Interviewer: The target is a bacterial methylmalonyl-CoA epimerase: MVKKVDHIAIAVKDIEQATTFYKQLGLDVSAVEEVPDQKVRVAFIPIGETHIELVEPMSKDSPISAFLEKRGEGLHHICLETDQIDHTVEHLQEQGVRMIDKSPRTGSRQTRIAFVHPKANAGVLTELVEHPDDKQSH

The starting design is an 84-residue minibinder: SLSERLIELAERLSDADEEERDEIKDEAFELAVEMANDGEFDDYDEDDFDLSMFEAAFFAYFAGGSREYAHLAIDYLLDYYRRQ

Computed backbone of the complex, before any changes:
């Protein structure tokens, strides 16, 4: 079952400028990180148990650059956390929901993910995520 | 043209082994990014199934961080061009 909003990703042209609004709200903004494998720069803004991701392309050959060219700055995707992604994906398919993934795939940090086609959610690209069991002992 | 280069890559895929197929799809994805940034996809029919799936997977690649989404996008894009 879906547990929470995991994150909201926003594509921006200038990540340093884009953080201004969130700092004015009094929120903590992470240092900007480069993610060369994805050809993007990112900043994270924790809000409760969720976060906002601001994403800027590092170069023209990033898919984020293509997003900005076609759609402009704005909402890129939302991500919803489920504790049972296999069941969630199967159930959505049984309901006739158009899926990009017909079964979960491995995402970053050993997560399992699946994407719902934007037509199923008012034009919003929706990611489903299941985090690995975190049994960190200390 | 960029579309002609994609069709040539699709032809190479038919004879490729599994490792070659992955590398050819990586090359095709880099080309698709170039095409997207040049506006090649700005005016296409959003109701076309293959193009709709291509675009969704293309943007999902960033969100998921998986090479498999790039390849999924390419599978749909090449299917579209083979119909042309």
């Amino acid at each position: 079952m879906v547990k929470k909003v995991d994150h909201i990703a926003i594509a921006v042209k200038d990540i340093e400028q884009a953080t201004t609004f969130y700092k004015q709200l009094g929120l903590d903004v992470s240092a900007v990180e480069e993610v060369p494998d994805q050809k993007v720069r990112v900043a994270f803004i924790p809000i409760g148990e969720t976060h906002i991701e601001l994403v800027e392309p590092m170069s023209k050959d990033s898919p984020i650059s293509a997003f900005l060219e076609k759609r402009g700055e704005g909402l890129h995707h939302i991500c919803l956390e489920t504790d049972q992604i296999d069941h969630t994906v199967e159930h959505l398919q049984e309901q006739g929901v158009r899926m990009i993934d017909k079964s979960p795939r491995t995402g970053s940090r050993q997560t399992r993910i699946a994407f719902v086609h934007p037509k199923a959610n008012a034009g919003v690209l929706t990611e489903l995520v299941e985090h690995p069991d975190d049994k960190q002992s200390h | 043209s960029l579309s002609e280069r994609l069709i040539e890559l699709a032809e190479r895929l038919s004879d490729a082994d599994e490792e070659e197929r992955d590398e050819i799809k990586d090359e095709a994805f880099e080309l698709a990014v170039e095409m997207a940034n040049d506006g090649e996809f700005d005016d296409y029919d959003e109701d076309d199934f293959d193009l709709s799936m291509f675009e969704a997977a293309f943007f999902a690649y960033f969100a998921g961080g998986s090479r498999e989404y790039a390849h999924l996008a390419i599978d749909y894009l090449l299917d579209y061009y083979r119909r042309q």

Where do they meet?

Designer: All structures and outcomes here are computed rather than measured, and may not reflect real binding. The binder's third helix lies across the target's Pro63, Phe67, Ile100 and Phe115. Helix 2 meets the target around Lys60 and Ala66, and helix 4 reaches its Asp101 and Arg105.

Interviewer: Does changing the binder's Phe62 to Tyr give better affinity?

Designer: Yes, better predicted affinity. This helix 3 ring keeps its contacts with the target's Val40, Val55, Ile64, His76 and His77, and adds Val42 and a hydrogen bond to Glu53. The new hydroxyl probably helps by finding a polar partner. This becomes the baseline, the design that substitutions are made on and judged against.

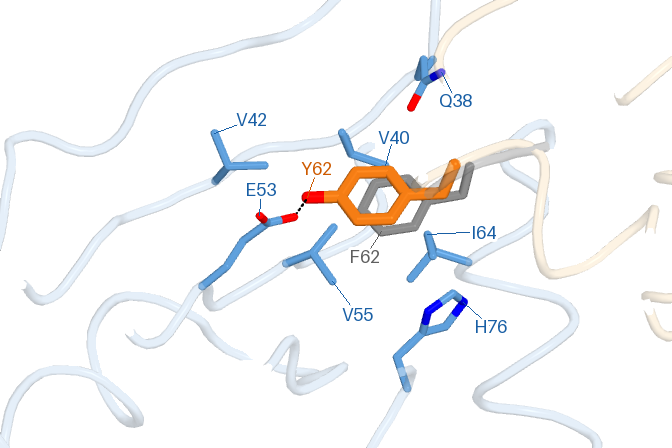
Phe62 to Tyr, old side chain gray and new orange, with target residues including Val40, Glu53 and His76 in blue. Throughout, dashed lines are the polar contacts of just the one model drawn; the text counts only contacts that most of the models share.

Interviewer: Is the Phe59 to Trp variant worse at binding than the baseline?

Designer: No, they're predicted to be comparable. The larger helix 3 ring still rests on the target's Phe67 and adds Ala66, but a backbone hydrogen bond to its His76 goes. The baseline stays.

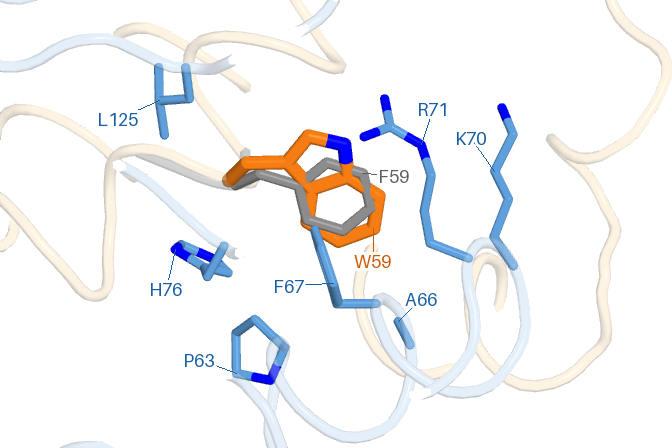
Phe59 to Trp, with the target's Ala66, Phe67 and His76.

Interviewer: With Asp42 to Gly, Ala56 to Asp, Ala63 to Glu and Glu68 to Phe, is binding tightened or loosened?

Designer: Greatly loosened in the prediction, with no reliable placement of the binder. In the baseline, Ala56 touches the target's Ile100, Ala63 touches its Phe115, and Glu68 pairs with its Arg105. Burying acids and losing a salt bridge could both hurt.

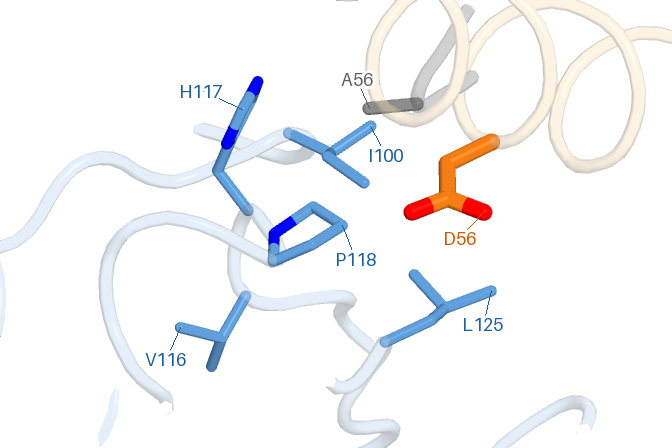
Ala56 to Asp, overlaid on the earlier pose, with the target's Ile100, His117 and Pro118.

Interviewer: Does Gly64 to Ser make a better or a worse binder?

Designer: A worse one, as modelled. Serine rests on the target's Phe115, which glycine only grazes, but helix 2 loses contacts with the target's Pro63 and Ser65. Added bulk on helix 3 may shift this version of the binder.

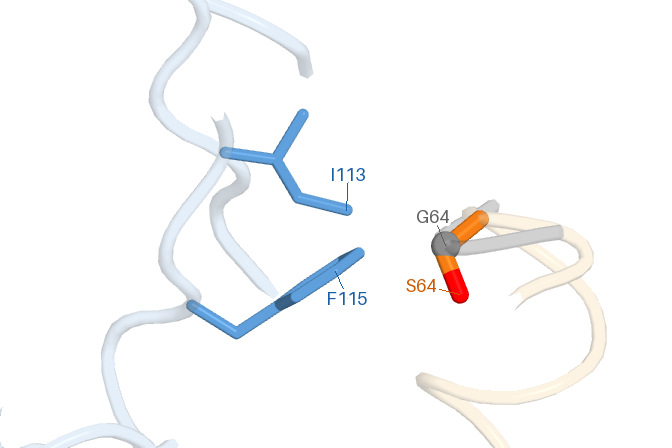
Gly64 to Ser, with the target's Ile113 and Phe115.

Interviewer: Good or bad for binding: Leu72 to Phe?

Designer: Bad, by prediction. Either side chain reaches from helix 4 to the target's Ile100, so the ring gains no partner, while the binder's Glu68 loses its salt bridge to the target's Arg105.

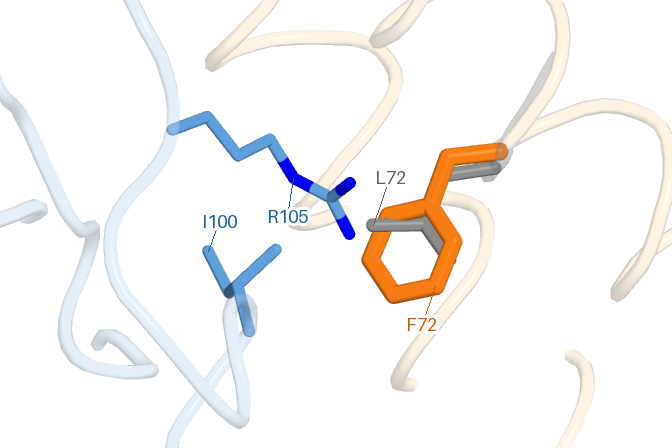
Leu72 to Phe, with the target's Ile100 and Arg105.

Interviewer: Does binding get worse or better with Asn37 to Trp?

Designer: It is expected to get far worse. This helix 2 asparagine hydrogen-bonds to the target's Ser65 and the backbone of its Lys60 and Ala66. Tryptophan merely leans on that lysine, suggesting that a compact amide suits this spot.

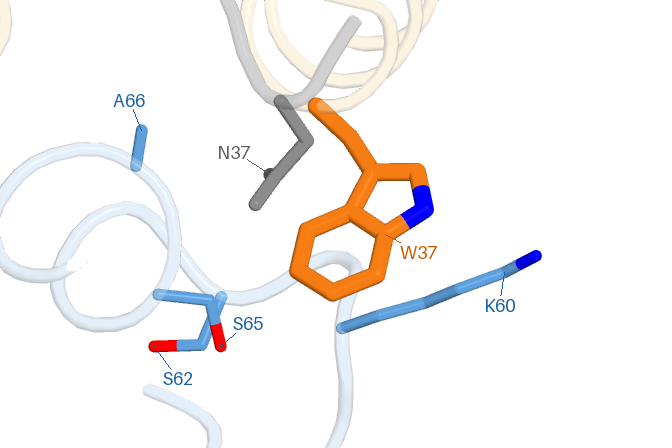
Asn37 to Trp, with the target's Lys60, Ser65 and Ala66.

Interviewer: Do Leu2 to Lys, Phe59 to Trp, Tyr62 to Ile and Gly64 to Ser together improve affinity?

Designer: Yes, computed affinity is better, and all four enter the baseline. Trp59 lies against the target's Phe67, Arg71 and Pro118. Ile62 gives up the bond to the target's Glu53 and sits on its Pro63, Ile64 and His76. Ser64 meets the target's Phe115, while Lys2 makes no lasting contact. Alone, Trp59 is neutral and Ser64 harmful, so perhaps the smaller residue at 62 lets them settle differently, though no trial isolates that.

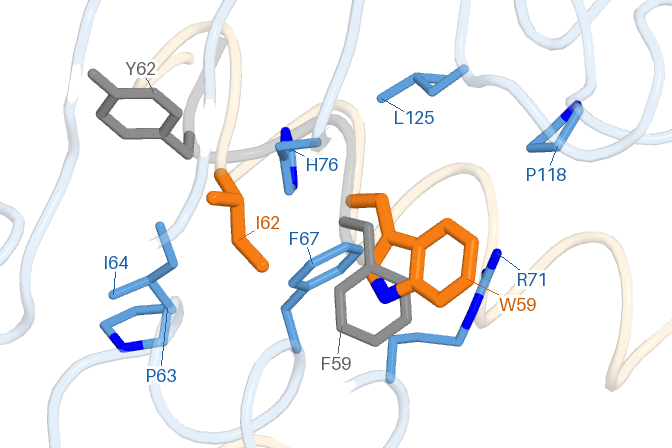
Tyr62 to Ile and Phe59 to Trp, with the target's Pro63, Ile64, Phe67 and Pro118.

Interviewer: Is a variant with Trp59 to Met and Ala60 to Met worse at binding?

Designer: Yes, far worse in the prediction, and its position is uncertain. It removes the broad ring on the target's Phe67 and lengthens a small side chain facing its Phe115. Either could be responsible.

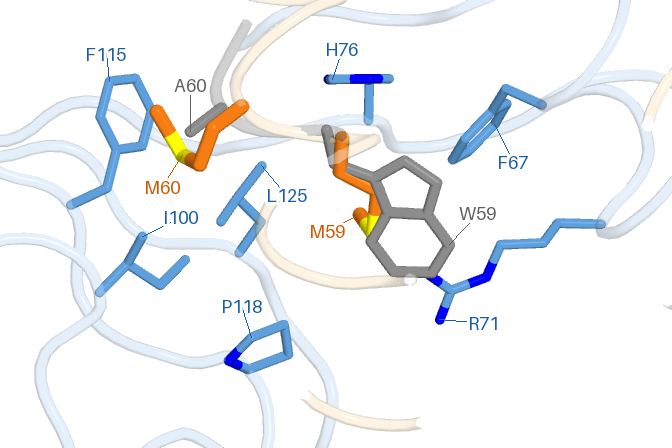
Trp59 to Met and Ala60 to Met, with the target's Phe67, Phe115 and Pro118.

Interviewer: Do Gly39 to Ile and Asp47 to Glu tighten or loosen binding?

Designer: They loosen it greatly, as modelled. The original loop residues only brush the target's Glu69 and Lys119, and their replacements hold no steady contact. Elsewhere, Asn37 loses a hydrogen bond to the target's Ser62 backbone. The loop may need glycine's flexibility, but the contacts hardly explain so large a drop.

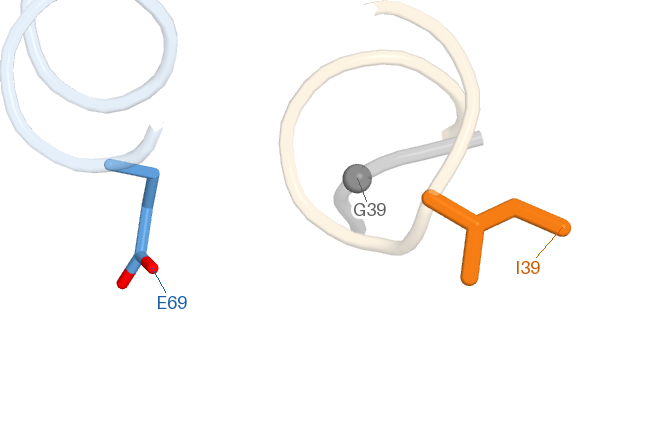
Gly39 to Ile, with the target's Glu69.

Interviewer: Would Gly39 to Met, Ala60 to Ile, Ala63 to Arg and Glu68 to Asn make a better or a worse binder?

Designer: A far worse one is predicted, with no dependable bound arrangement. Both alanines sit against the target's Phe115, so crowding is plausible, and position 68 loses the charge that pairs with its Arg105.

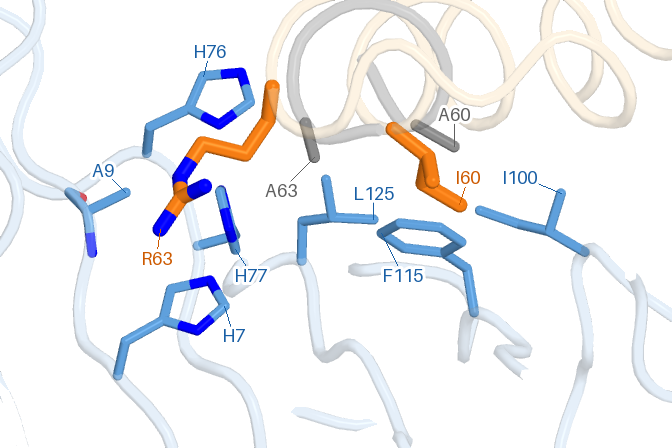
Ala63 to Arg and Ala60 to Ile, overlaid on the earlier pose, with the target's His77 and Phe115.

Interviewer: Is Asp38 to Glu good or bad for binding?

Designer: Neither, by prediction, so Asp38 stays. Neither acid on helix 2 keeps contact with the target, and polar gains and losses elsewhere seem to balance.

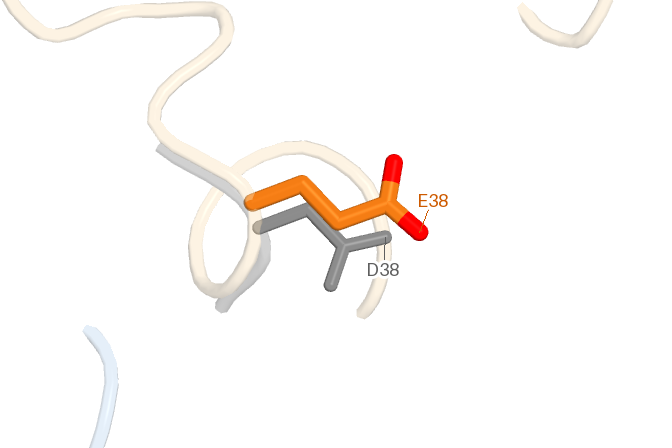
Asp38 to Glu, with no target residue close enough to draw.

Interviewer: Does binding get worse or better with Asp42 to Glu, Glu46 to Ser, Ser52 to Tyr and Leu72 to Ser?

Designer: Far worse, as computed. Position 52 loses its side-chain hydrogen bond to the target's His117, and loop position 46 its backbone bond to the target's Lys119. New packing by Tyr52 and a bond from Ser72 to the target's Arg105 apparently don't compensate.

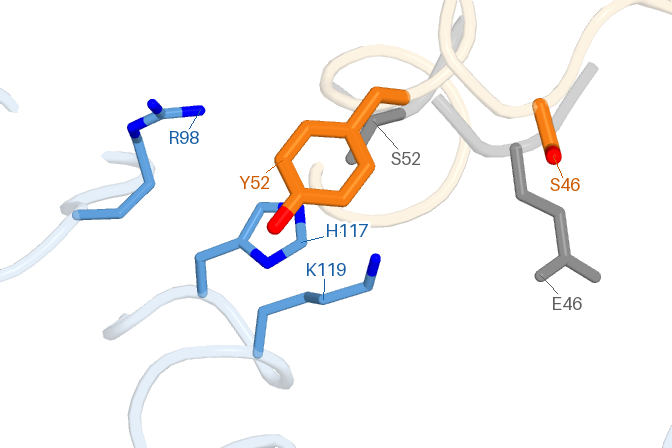
Ser52 to Tyr and Glu46 to Ser, with the target's Arg98, His117 and Lys119.

Interviewer: Do Ile7 to Leu and Leu51 to Met give better affinity than the baseline has?

Designer: Yes, better predicted affinity, and both are kept. These positions, in helices 1 and 3, have no steady target contact before or after. The binder's Asp47 gains a salt bridge to the target's Lys119, so internal repacking may help indirectly.

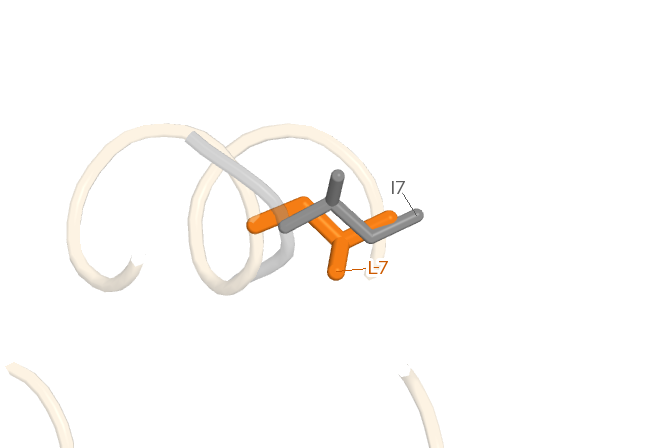
Ile7 to Leu, with no target residue close enough to draw.

Interviewer: Is binding worse with Asp42 to Tyr, Ala60 to Leu, Ala63 to Thr and Tyr69 to Met?

Designer: Yes, it is expected to be far worse, and no trustworthy complex emerges. Tyr69 on helix 4 spans the target's Ile100, Arg105, Ile113 and Phe115 and hydrogen-bonds to its Asp101. Methionine lacks both ring and hydroxyl, though enlarging the alanines may matter as much.

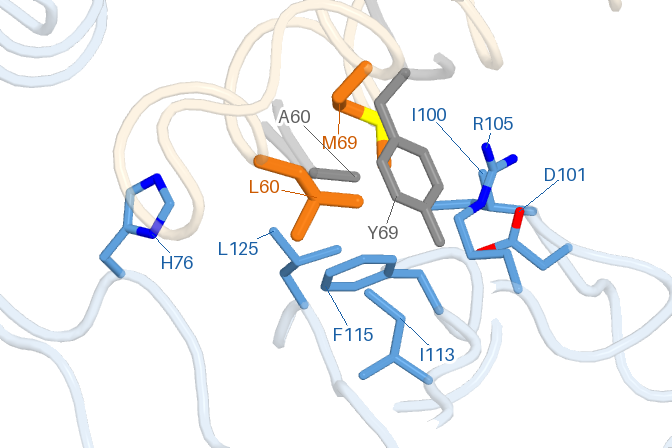
Tyr69 to Met and Ala60 to Leu, with the target's Ile100, Asp101 and Phe115.

Interviewer: With Phe58 to Lys and Ser64 to Gly, is binding tightened or loosened?

Designer: Loosened, in the model. Lysine only skims the target's Pro63 and Ala66, which the ring covers, and glycine gives up most contact with its Phe115. Lost helix 3 packing probably outweighs new hydrogen bonds to the target's Asp37 and Gln38.

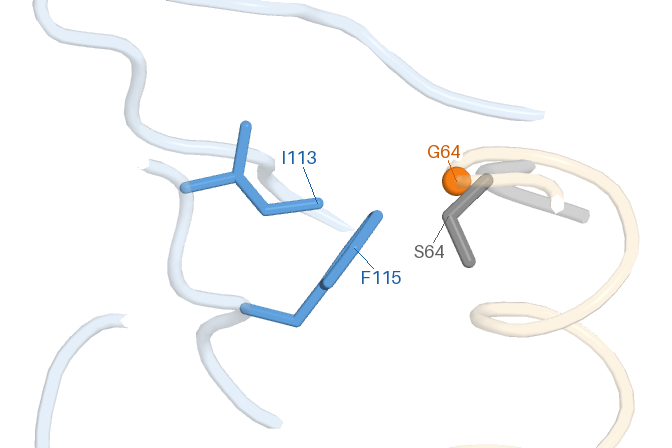
Ser64 to Gly, with the target's Ile113 and Phe115.

Interviewer: Does Ala56 to Glu make the binder better or worse?

Designer: Far worse, by prediction, leaving no convincing fit. The alanine nestles against the target's Ile100 and His117, where there is probably little room for a long, charged side chain. Here one substitution is enough.

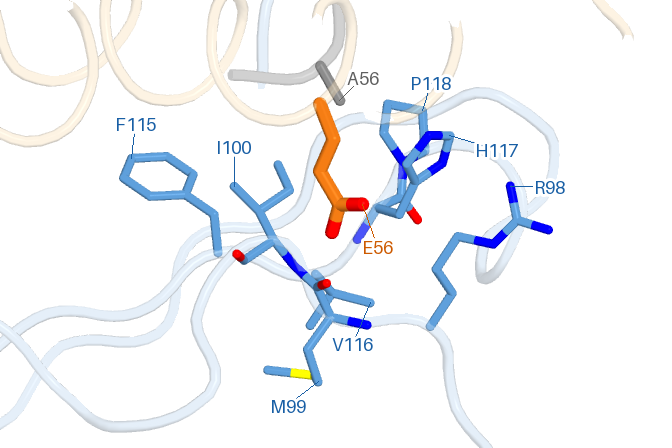
Ala56 to Glu, overlaid on the earlier pose, with the target's Ile100 and His117.

Interviewer: Good or bad for binding: Glu55 to Asp, Ala60 to Arg, Glu68 to Gln and Leu72 to Phe?

Designer: Very bad, as computed, with the binder's placement unresolved. In the baseline, Glu55 pairs with the target's Lys70 and Arg71, and Glu68 with its Arg105. Shortening one acid and neutralizing the other could weaken these links, while arginine may crowd the target's Phe115.

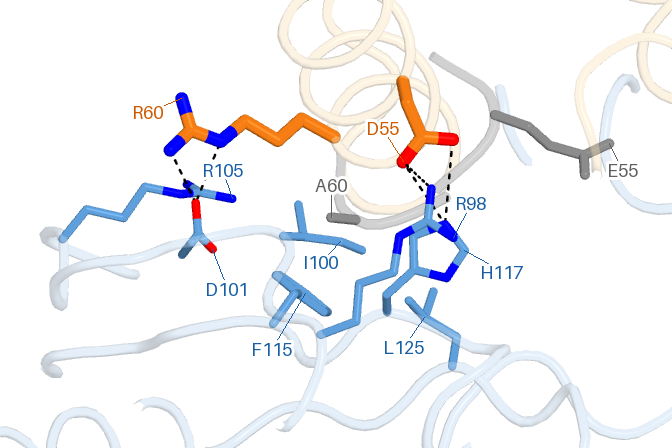
Ala60 to Arg and Glu55 to Asp, with the target's Ile100, Phe115 and His117.

Interviewer: Does binding get worse or better with Asp42 to Thr and Glu68 to Met?

Designer: Worse, the prediction says. Threonine removes a like charge near the target's Glu69, but methionine cannot form the salt bridge to its Arg105. That loss seems to outweigh any relief.

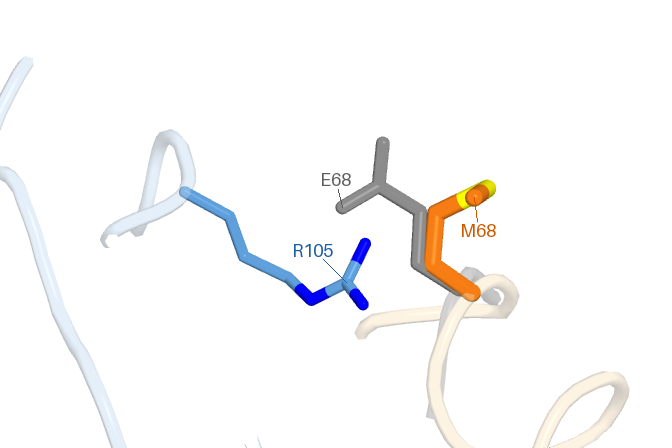
Glu68 to Met, with the target's Arg105.

Interviewer: Which design comes out best overall?

Designer: The one carrying Leu2 to Lys, Ile7 to Leu, Leu51 to Met, Phe59 to Trp, Phe62 to Ile and Gly64 to Ser, predicted to bind far better than the start, with a confidently modelled interface: SKSERLLELAERLSDADEEERDEIKDEAFELAVEMANDGEFDDYDEDDFDMSMFEAAFWAYIASGSREYAHLAIDYLLDYYRRQ

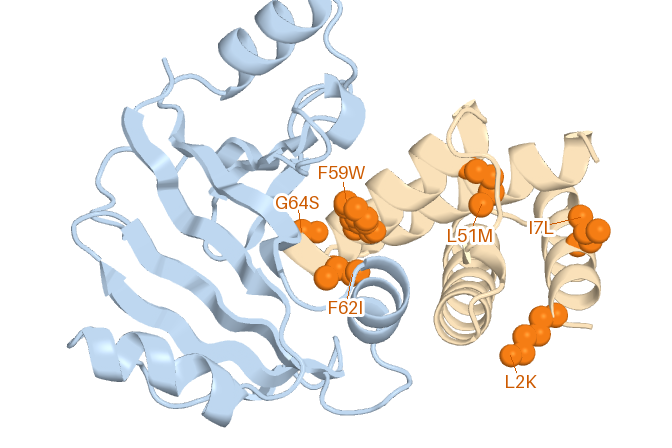
The final complex, target pale blue and binder pale orange, with side chains that differ from the start as orange spheres.

Interviewer: What does this target want from a binder?

Designer: The predictions favor a helix 3 that mixes large and small side chains. Phe58, Trp59 and Ile62 cover the target's Pro63 to Phe67 stretch, while alanines at 56, 60 and 63 fit against its Ile100 and Phe115. Trp59, Ile62 and Ser64 are supported only in combination. Around that core, they favor Tyr69's ring, compact hydrogen-bonding residues at 37 and 52, and acids at 47, 55 and 68 facing the target's lysines and arginines.

They disfavor an acid at 56 and bulky rings at 37 or 72. Enlarging 60 or 63 and removing the charge at 68 also look costly, though that evidence comes only from trials with several substitutions.